# Side-chain substitutions in a nanobody against Rv3488

The target was the transcriptional regulator Rv3488: MREFQRAAVRLHILHHAADNEVHGAWLTQELSRHGYRVSPGTLYPTLHRLEADGLLVSEQRVVDGRARRVYRATPAGRAALTEDRRALEELAREVLGGQSHTAGNGT

The starting nanobody, numbered sequentially and not by an antibody scheme, was: EVQLVESGGGLVQPGGSLTLSCAASGFTISYYESAWYRQAPGKKRELVAGITYNGKPYYMDSVKGRFTISRDNAKNSVYLQMNSLRAEDTAVYYCATEGADPGYSYGPYSDLWGQGTLVTVSS

This is the structural model for those sequences.
Amino acid sequence: MREFQRAAVRLHILHHAADNEVHGAWLTQELSRHGYRVSPGTLYPTLHRLEADGLLVSEQRVVDGRARRVYRATPAGRAALTEDRRALEELAREVLGGQSHTAGNGT
Amino acid sequence: EVQLVESGGGLVQPGGSLTLSCAASGFTISYYESAWYRQAPGKKRELVAGITYNGKPYYMDSVKGRFTISRDNAKNSVYLQMNSLRAEDTAVYYCATEGADPGYSYGPYSDLWGQGTLVTVSS
Repeated sequence: MREFQRAAVRLHILHHAADNEVHGAWLTQELSRHGYRVSPGTLYPTLHRLEADGLLVSEQRVVDGRARRVYRATPAGRAALTEDRRALEELAREVLGGQSHTAGNGT
Repeated sequence: EVQLVESGGGLVQPGGSLTLSCAASGFTISYYESAWYRQAPGKKRELVAGITYNGKPYYMDSVKGRFTISRDNAKNSVYLQMNSLRAEDTAVYYCATEGADPGYSYGPYSDLWGQGTLVTVSS
């Protein structure tokens, strides 16, 4: 489960950062709403790796008197998201394609 | 158990210097963004200086050139060197790390805070 969770967390980060500026505390809350209980000790290194790989950029800002690091996707990050979404669609089609069938033939 | 403990506050004359320390336990401080804040009596807590996870310092205009933030990863600690102190620097100083509180489950703010150390600049 940890391997799938890592992939899902990466995808969520890129998805949100492609359309918005995001920060770690918001991401922690958002991931929890989707059932991903990601510790700060997992989330922040993931953000740092994505930035080091050129998929995110970040800057420090002051929001309501508090220092916040905000992230957004780079063009490379958007391209990676597109690739990941394509792979996810293909996987979902193969793994989940028969789950809606009813016993005895769906008529 | 995770915590931050500030130390090094005290009474100092205008123009003097102090070094504040922030010791982290239960987590690796270099994974996080760290910052010093201060709160004078009757005022809102304000950001003073910070250090990014990759070690880059930044300062508010009121302290640039007088204060220096640093991090010692071997001691799992962040420091604030305060020079050329002025009466307006009198405050309780707090160390905080963005997102380091593992007990926070909801909301946009999961910072871990120390209990503070008092700095008094007075003749």

All structures and changes in binding described here were computed, and none was measured.

## CDR3 and the CDR2 tyrosines

Consider first G99Y, which was predicted to hurt binding severely relative to the starting design. G99, in the binder's CDR3, had only grazed target P40 and Y44. With tyrosine there, the complex could not be modelled reliably, perhaps because the site lacked room for a ring or the loop needed glycine's flexibility.

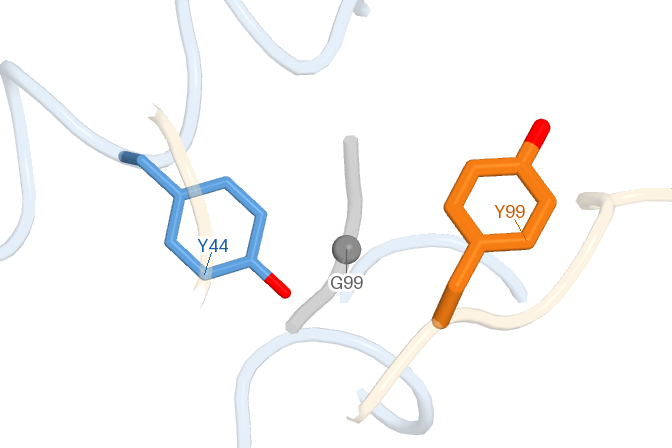
G99Y is shown near target Y44, with the old side chain in gray, the new one in orange and target residues in blue. In every panel, a dashed line is a polar contact in that particular model; the description keeps to bonds found in a majority of the models.

In brief, G99W+Y109Q gave worse predicted binding. It put another large ring at position 99 and removed a tyrosine that had rested against target R68. No dependable binding mode emerged, and the effects of the two substitutions could not be separated.

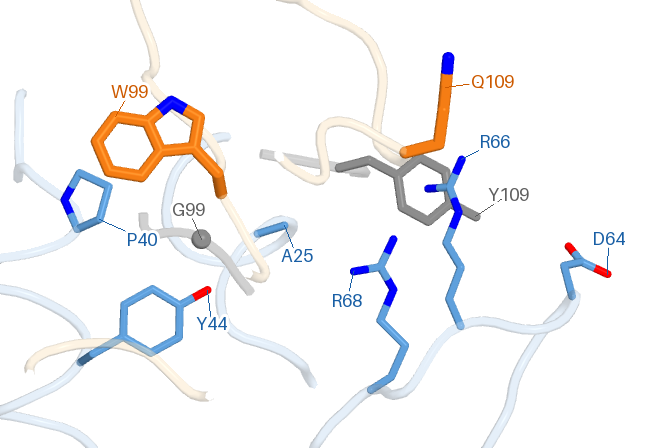
G99W+Y109Q is shown with target A25, P40, Y44, D64, R66 and R68.

With Y53F, computed binding deteriorated versus the current lead, still the starting design. Y53 in CDR2 had lain against target H48 and R69 and hydrogen-bonded to E51. The variant had no convincing placement, and since phenylalanine lacks only the hydroxyl, the bond to E51 probably mattered.

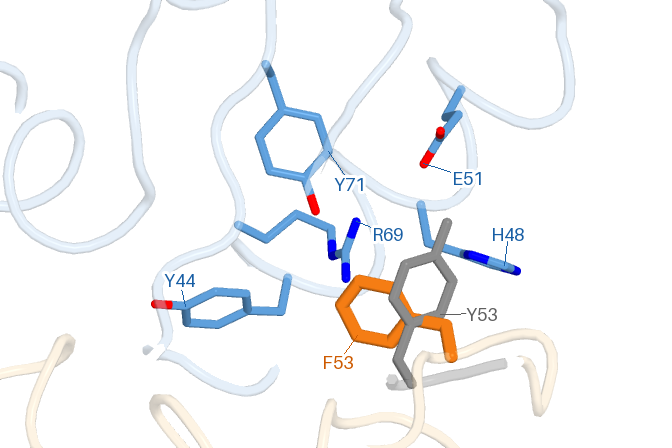
Y53F is shown among target Y44, H48, E51, R69 and Y71.

The modelled grip of the A100F variant loosened. A100 in CDR3 had made only marginal contact with target P40. A larger hydrophobic group can enlarge such a contact, but here the geometry of the complex became uncertain, suggesting that the ring was poorly accommodated.

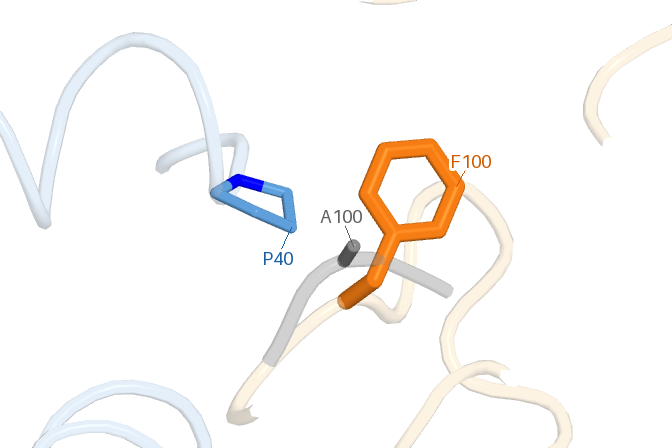
A100F is shown near target P40, with the variant laid onto the earlier design's pose.

Given P108D+Y109G, the variant was expected to surpass the current lead in binding, and both substitutions were carried forward. P108 in CDR3 had skimmed target H23, A25, W26 and Q29, whereas D108 made backbone hydrogen bonds to R66 and R68 and a salt bridge with R66. G109 gave up the tyrosine's packing on R68 and only brushed that residue and A25. An acid suits this basic strand, and a more flexible backbone may have helped it reach, but neither substitution was tested alone.

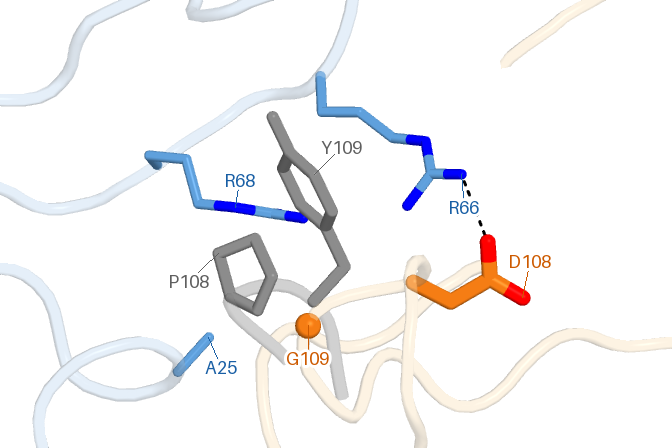
P108D+Y109G is shown with target A25, R66 and R68, with the old binder laid onto the new pose.

Next came A100V, which was predicted to hurt binding greatly. In the current lead, A100 had no persistent contact with the target, yet valine left the complex unresolved. The contacts did not explain this, although both larger residues tried here may have disturbed the shape of CDR3.

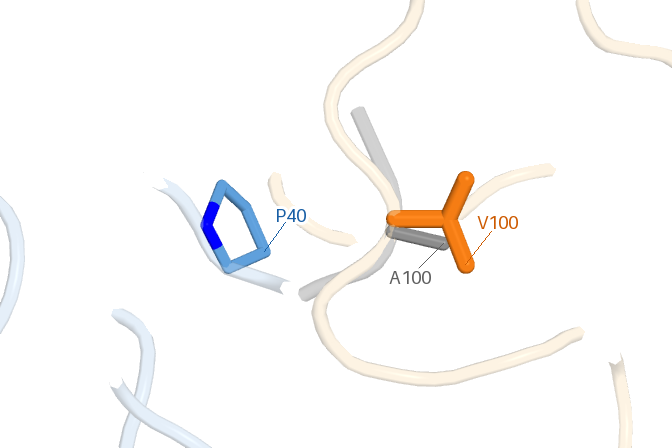
A100V is shown beside target P40.

The verdict on Y58L+Y104S was worse predicted binding. L58 in CDR2 lay against target Q60 as the tyrosine had, while S104 in CDR3 lost the ring's contact with T28. Binder D108 also lost its backbone bond to R68. New contacts from binder L47, T52 and E98 to target V62, Q60 and Y44, respectively, evidently did not compensate.

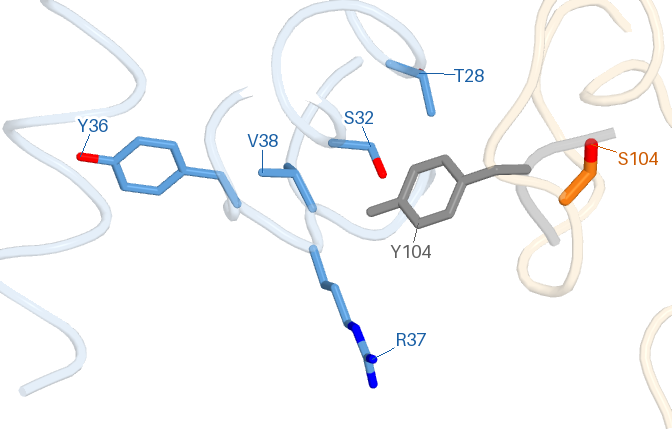
Y104S is shown with target T28, S32, Y36, R37 and V38.

With Y58Q, computed binding deteriorated sharply versus the current lead. The ring that had covered target Q60 gave way to a flexible amide, and no trustworthy complex was obtained. Two glutamines can hydrogen-bond, but this site appeared to prefer a broad aromatic face.

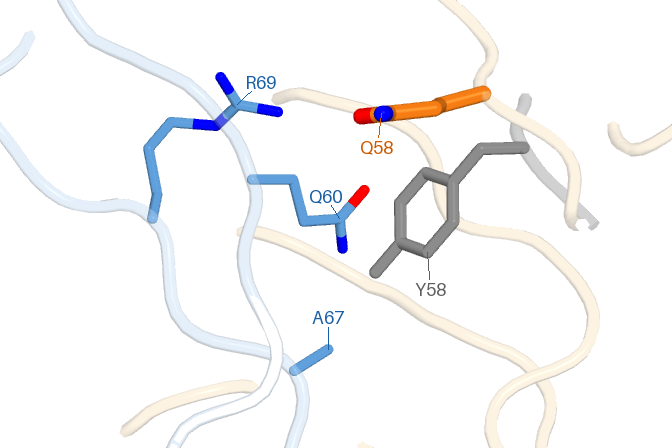
Y58Q is shown with target Q60, A67 and R69.

## Around target R69 and Q29

The modelled grip of the T52S variant tightened, and it became the current lead. T52 in CDR2 had packed against target R69, whereas serine hydrogen-bonded to it, possibly because losing the methyl group let the hydroxyl reorient. Elsewhere, framework L47 gained contact with target V62, and binder D108 lost its salt bridge with R66.

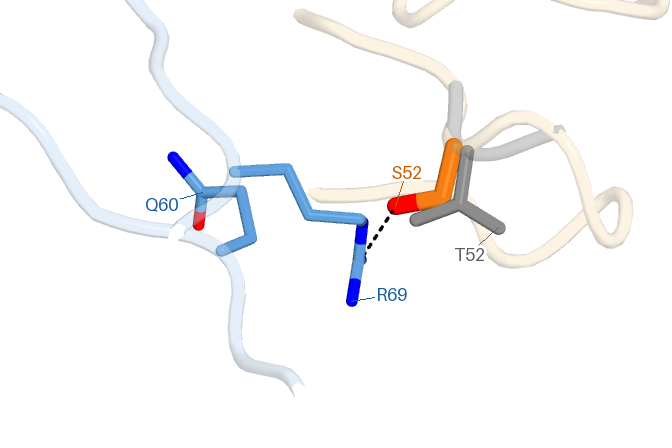
T52S is shown with target Q60 and R69.

Given Y106V, the variant was expected to roughly equal the current lead in binding, and it was not retained. Y106 in CDR3 had no consistent partner in that model, and valine just reached target Q29. A new hydrogen bond from binder E98 to the backbone of target A25 brought no clear advantage.

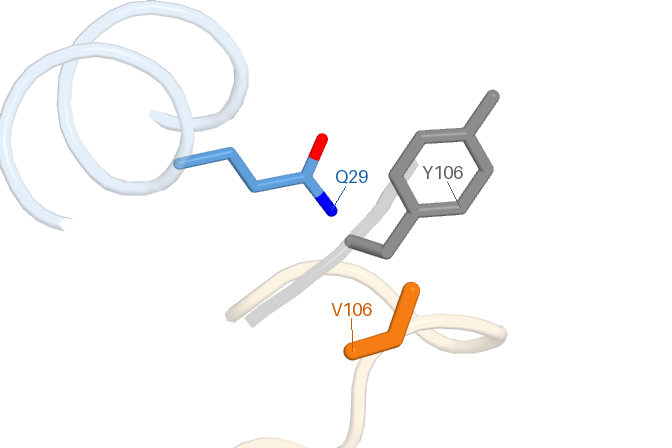
Y106V is shown beside target Q29.

Now take E33D, which was predicted to help binding and was carried forward. Both acids at this CDR1 position lay against target R69 and formed a salt bridge with it. Binder Y104 gained packing on target A25 and T28, while S52 lost its hydrogen bond to R69. Aspartate is one methylene shorter, so it may have preserved the charge pair while letting the binder settle differently.

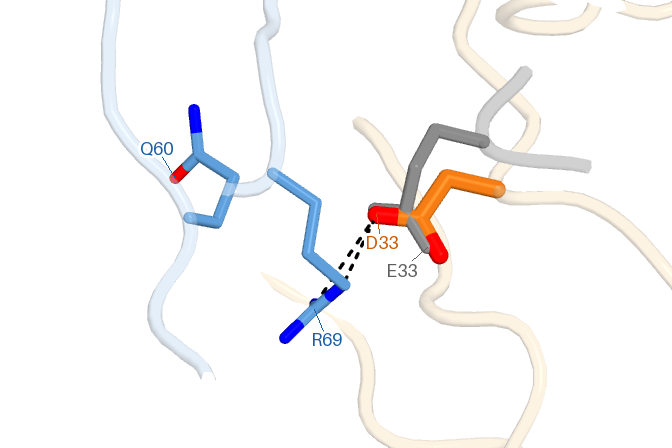
E33D is shown with target Q60 and R69.

## The CDR3 glycines and CDR2

In short, G99A+G107L gave far worse predicted binding. A99 kept the glancing contacts with target P40 and Y44, while L107 lost glycine's faint ones with A25 and Q29. Packing also disappeared between binder Y31 and target P45, and between binder Y104 and target A25. Replacing the glycines may have strained the loop, but the loss could not be assigned to either alone.

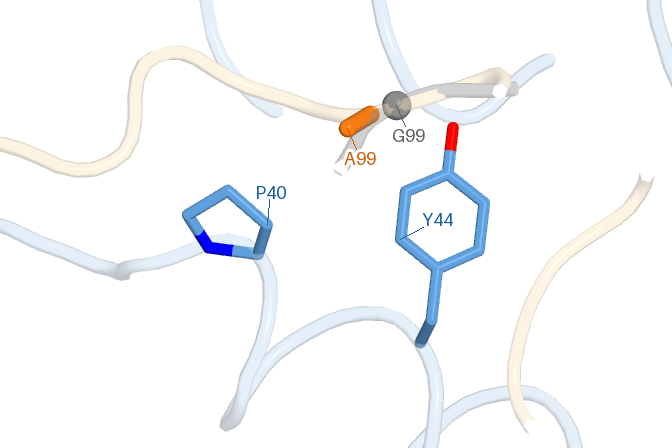
G99A is shown with target P40 and Y44.

With Y58L alone, computed binding declined versus the current lead. Leucine again met target Q60, and binder D33 gained a hydrogen bond to that residue, but Y104 lost its packing on target A25. Together with Y58Q, this suggested that a nonaromatic side chain replaced tyrosine poorly, although a hydrophobic one cost less than an amide.

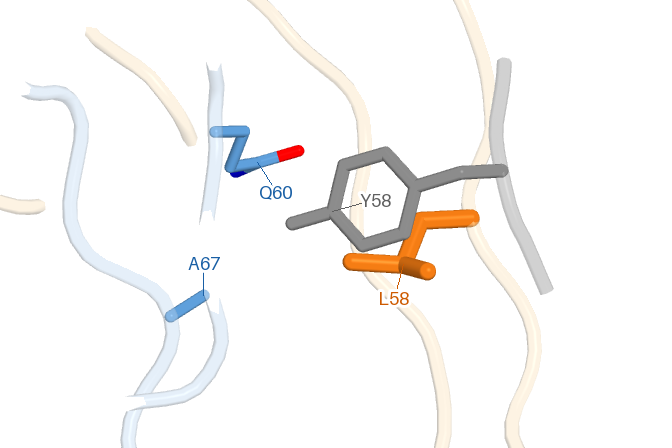
Y58L is shown with target Q60 and A67.

The modelled grip of the G107D variant neither tightened nor loosened appreciably, so glycine stayed. Glycine had lightly touched target A25 and Q29, whereas aspartate grazed only A25 and formed no salt bridge. Binder Y104 lost its packing on A25 here too, so that loss alone was unlikely to explain the two preceding outcomes.

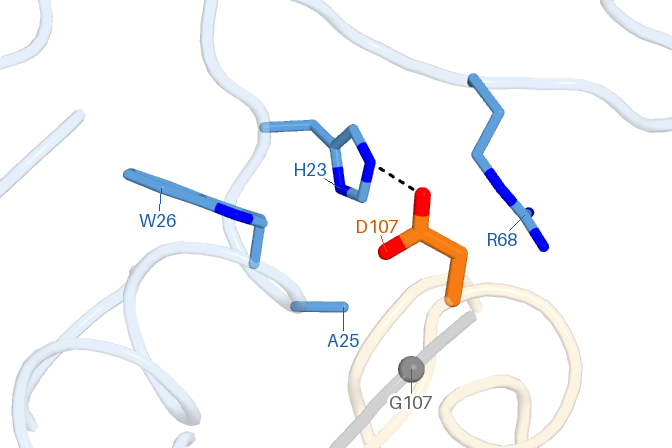
G107D is shown with target H23, A25, W26 and R68, with the old binder laid onto the new pose.

Given S52R, the variant was expected to fall short of the current lead in binding. Serine by then made only slight contact with target R69. Arginine formed a salt bridge with E51 and a hydrogen bond to S58 on the target, but it also pressed its positive charge against R69.

The binder shifted, and its Y31, L47 and Y53 gained contacts with target H48, G65 and E51, respectively. However, Y31 left target P45, and Y32 lost both its packing on P40 and its bond to the G41 backbone. Repulsion and displacement plausibly outweighed the gains.

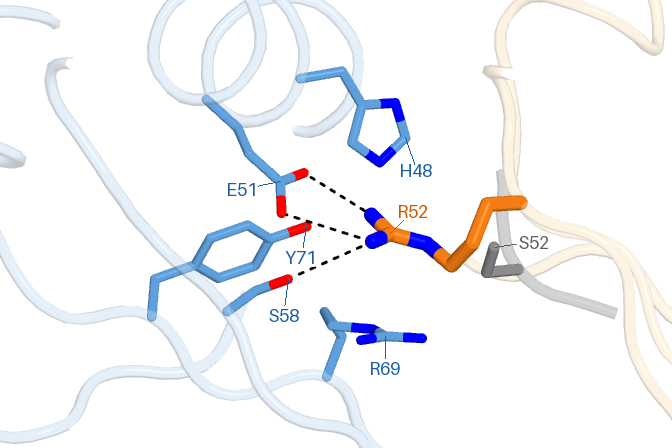
S52R is shown among target H48, E51, S58, R69 and Y71.

## The acids facing target R68 and R69

Consider D33F, which was predicted to hurt binding severely. Aspartate had paired with target R69, and with phenylalanine no reliable complex was found. An aromatic ring can stack on arginine, but this position seemed to favor a compact negative charge.

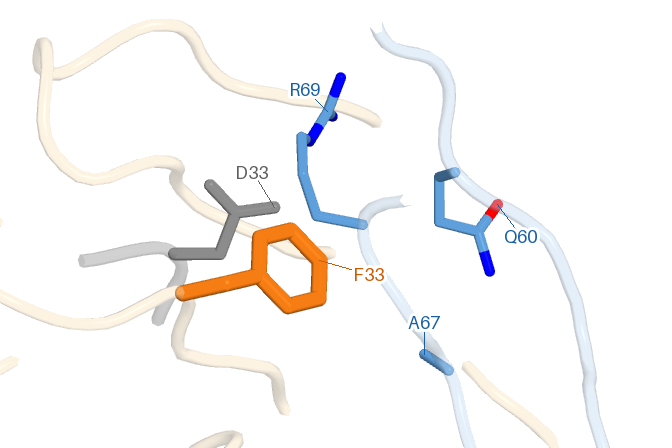
D33F is shown with target Q60, A67 and R69.

The result for E98Y was much worse predicted binding. E98 in CDR3 had lain along target R68 and R69 and hydrogen-bonded to the R69 backbone, whereas tyrosine contacted A67 instead. Binder Y32 lost its hold on target P40 and G41, and Y104 its packing on A25. The bulky, neutral ring thus appeared to disturb the interface well beyond its own site.

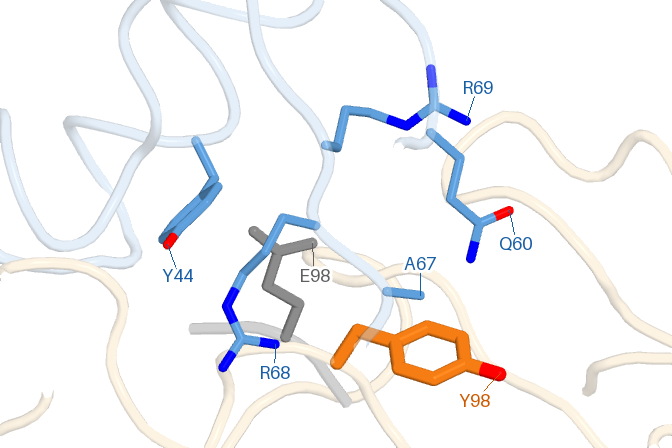
E98Y is shown with target Y44, Q60, A67, R68 and R69.

## The whole interface

The best design combined E33D+T52S+P108D+Y109G. It was predicted to bind far better than the starting nanobody, although its interface was modelled with only moderate confidence. In that model, binder D108 again formed a salt bridge with target R66.

Its sequence was: EVQLVESGGGLVQPGGSLTLSCAASGFTISYYDSAWYRQAPGKKRELVAGISYNGKPYYMDSVKGRFTISRDNAKNSVYLQMNSLRAEDTAVYYCATEGADPGYSYGDGSDLWGQGTLVTVSS

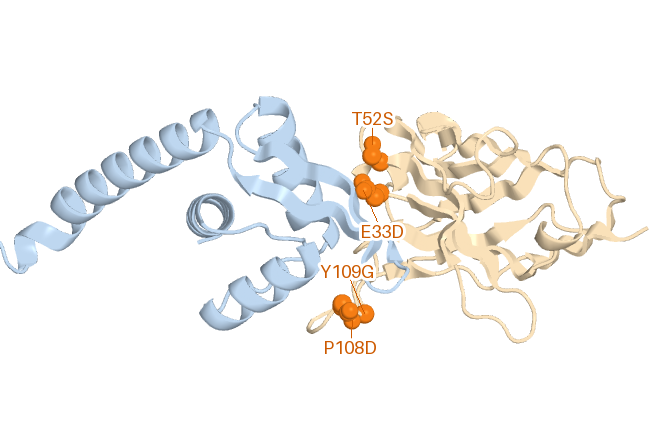
The final complex is shown with the target in pale blue, the binder in pale orange and the side chains that differ from the start as orange spheres.

The predictions favored acidic binder residues along the target's arginine-rich strand: D33 at R69, E98 beside R68 and R69, D108 at R66, and D111 at R66 and R68. D108 was supported only together with G109. Around these acids they favored tyrosines, with Y53 bonding to target E51 and Y58 covering Q60. Binder Y31, Y32 and Y104 met the target's helices, and framework Y37 and L47 its strands, although none of these, nor D111, was varied on its own.

The predictions also favored small residues at binder positions 52, 99 and 100, namely serine, glycine and alanine, while tolerating valine at 106 and aspartate at 107. They argued against adding bulk at 99 or 100, placing a positive charge beside target R69, removing the hydroxyl at 53 or the ring at 58, and exchanging the acids at 33 or 98 for aromatic side chains.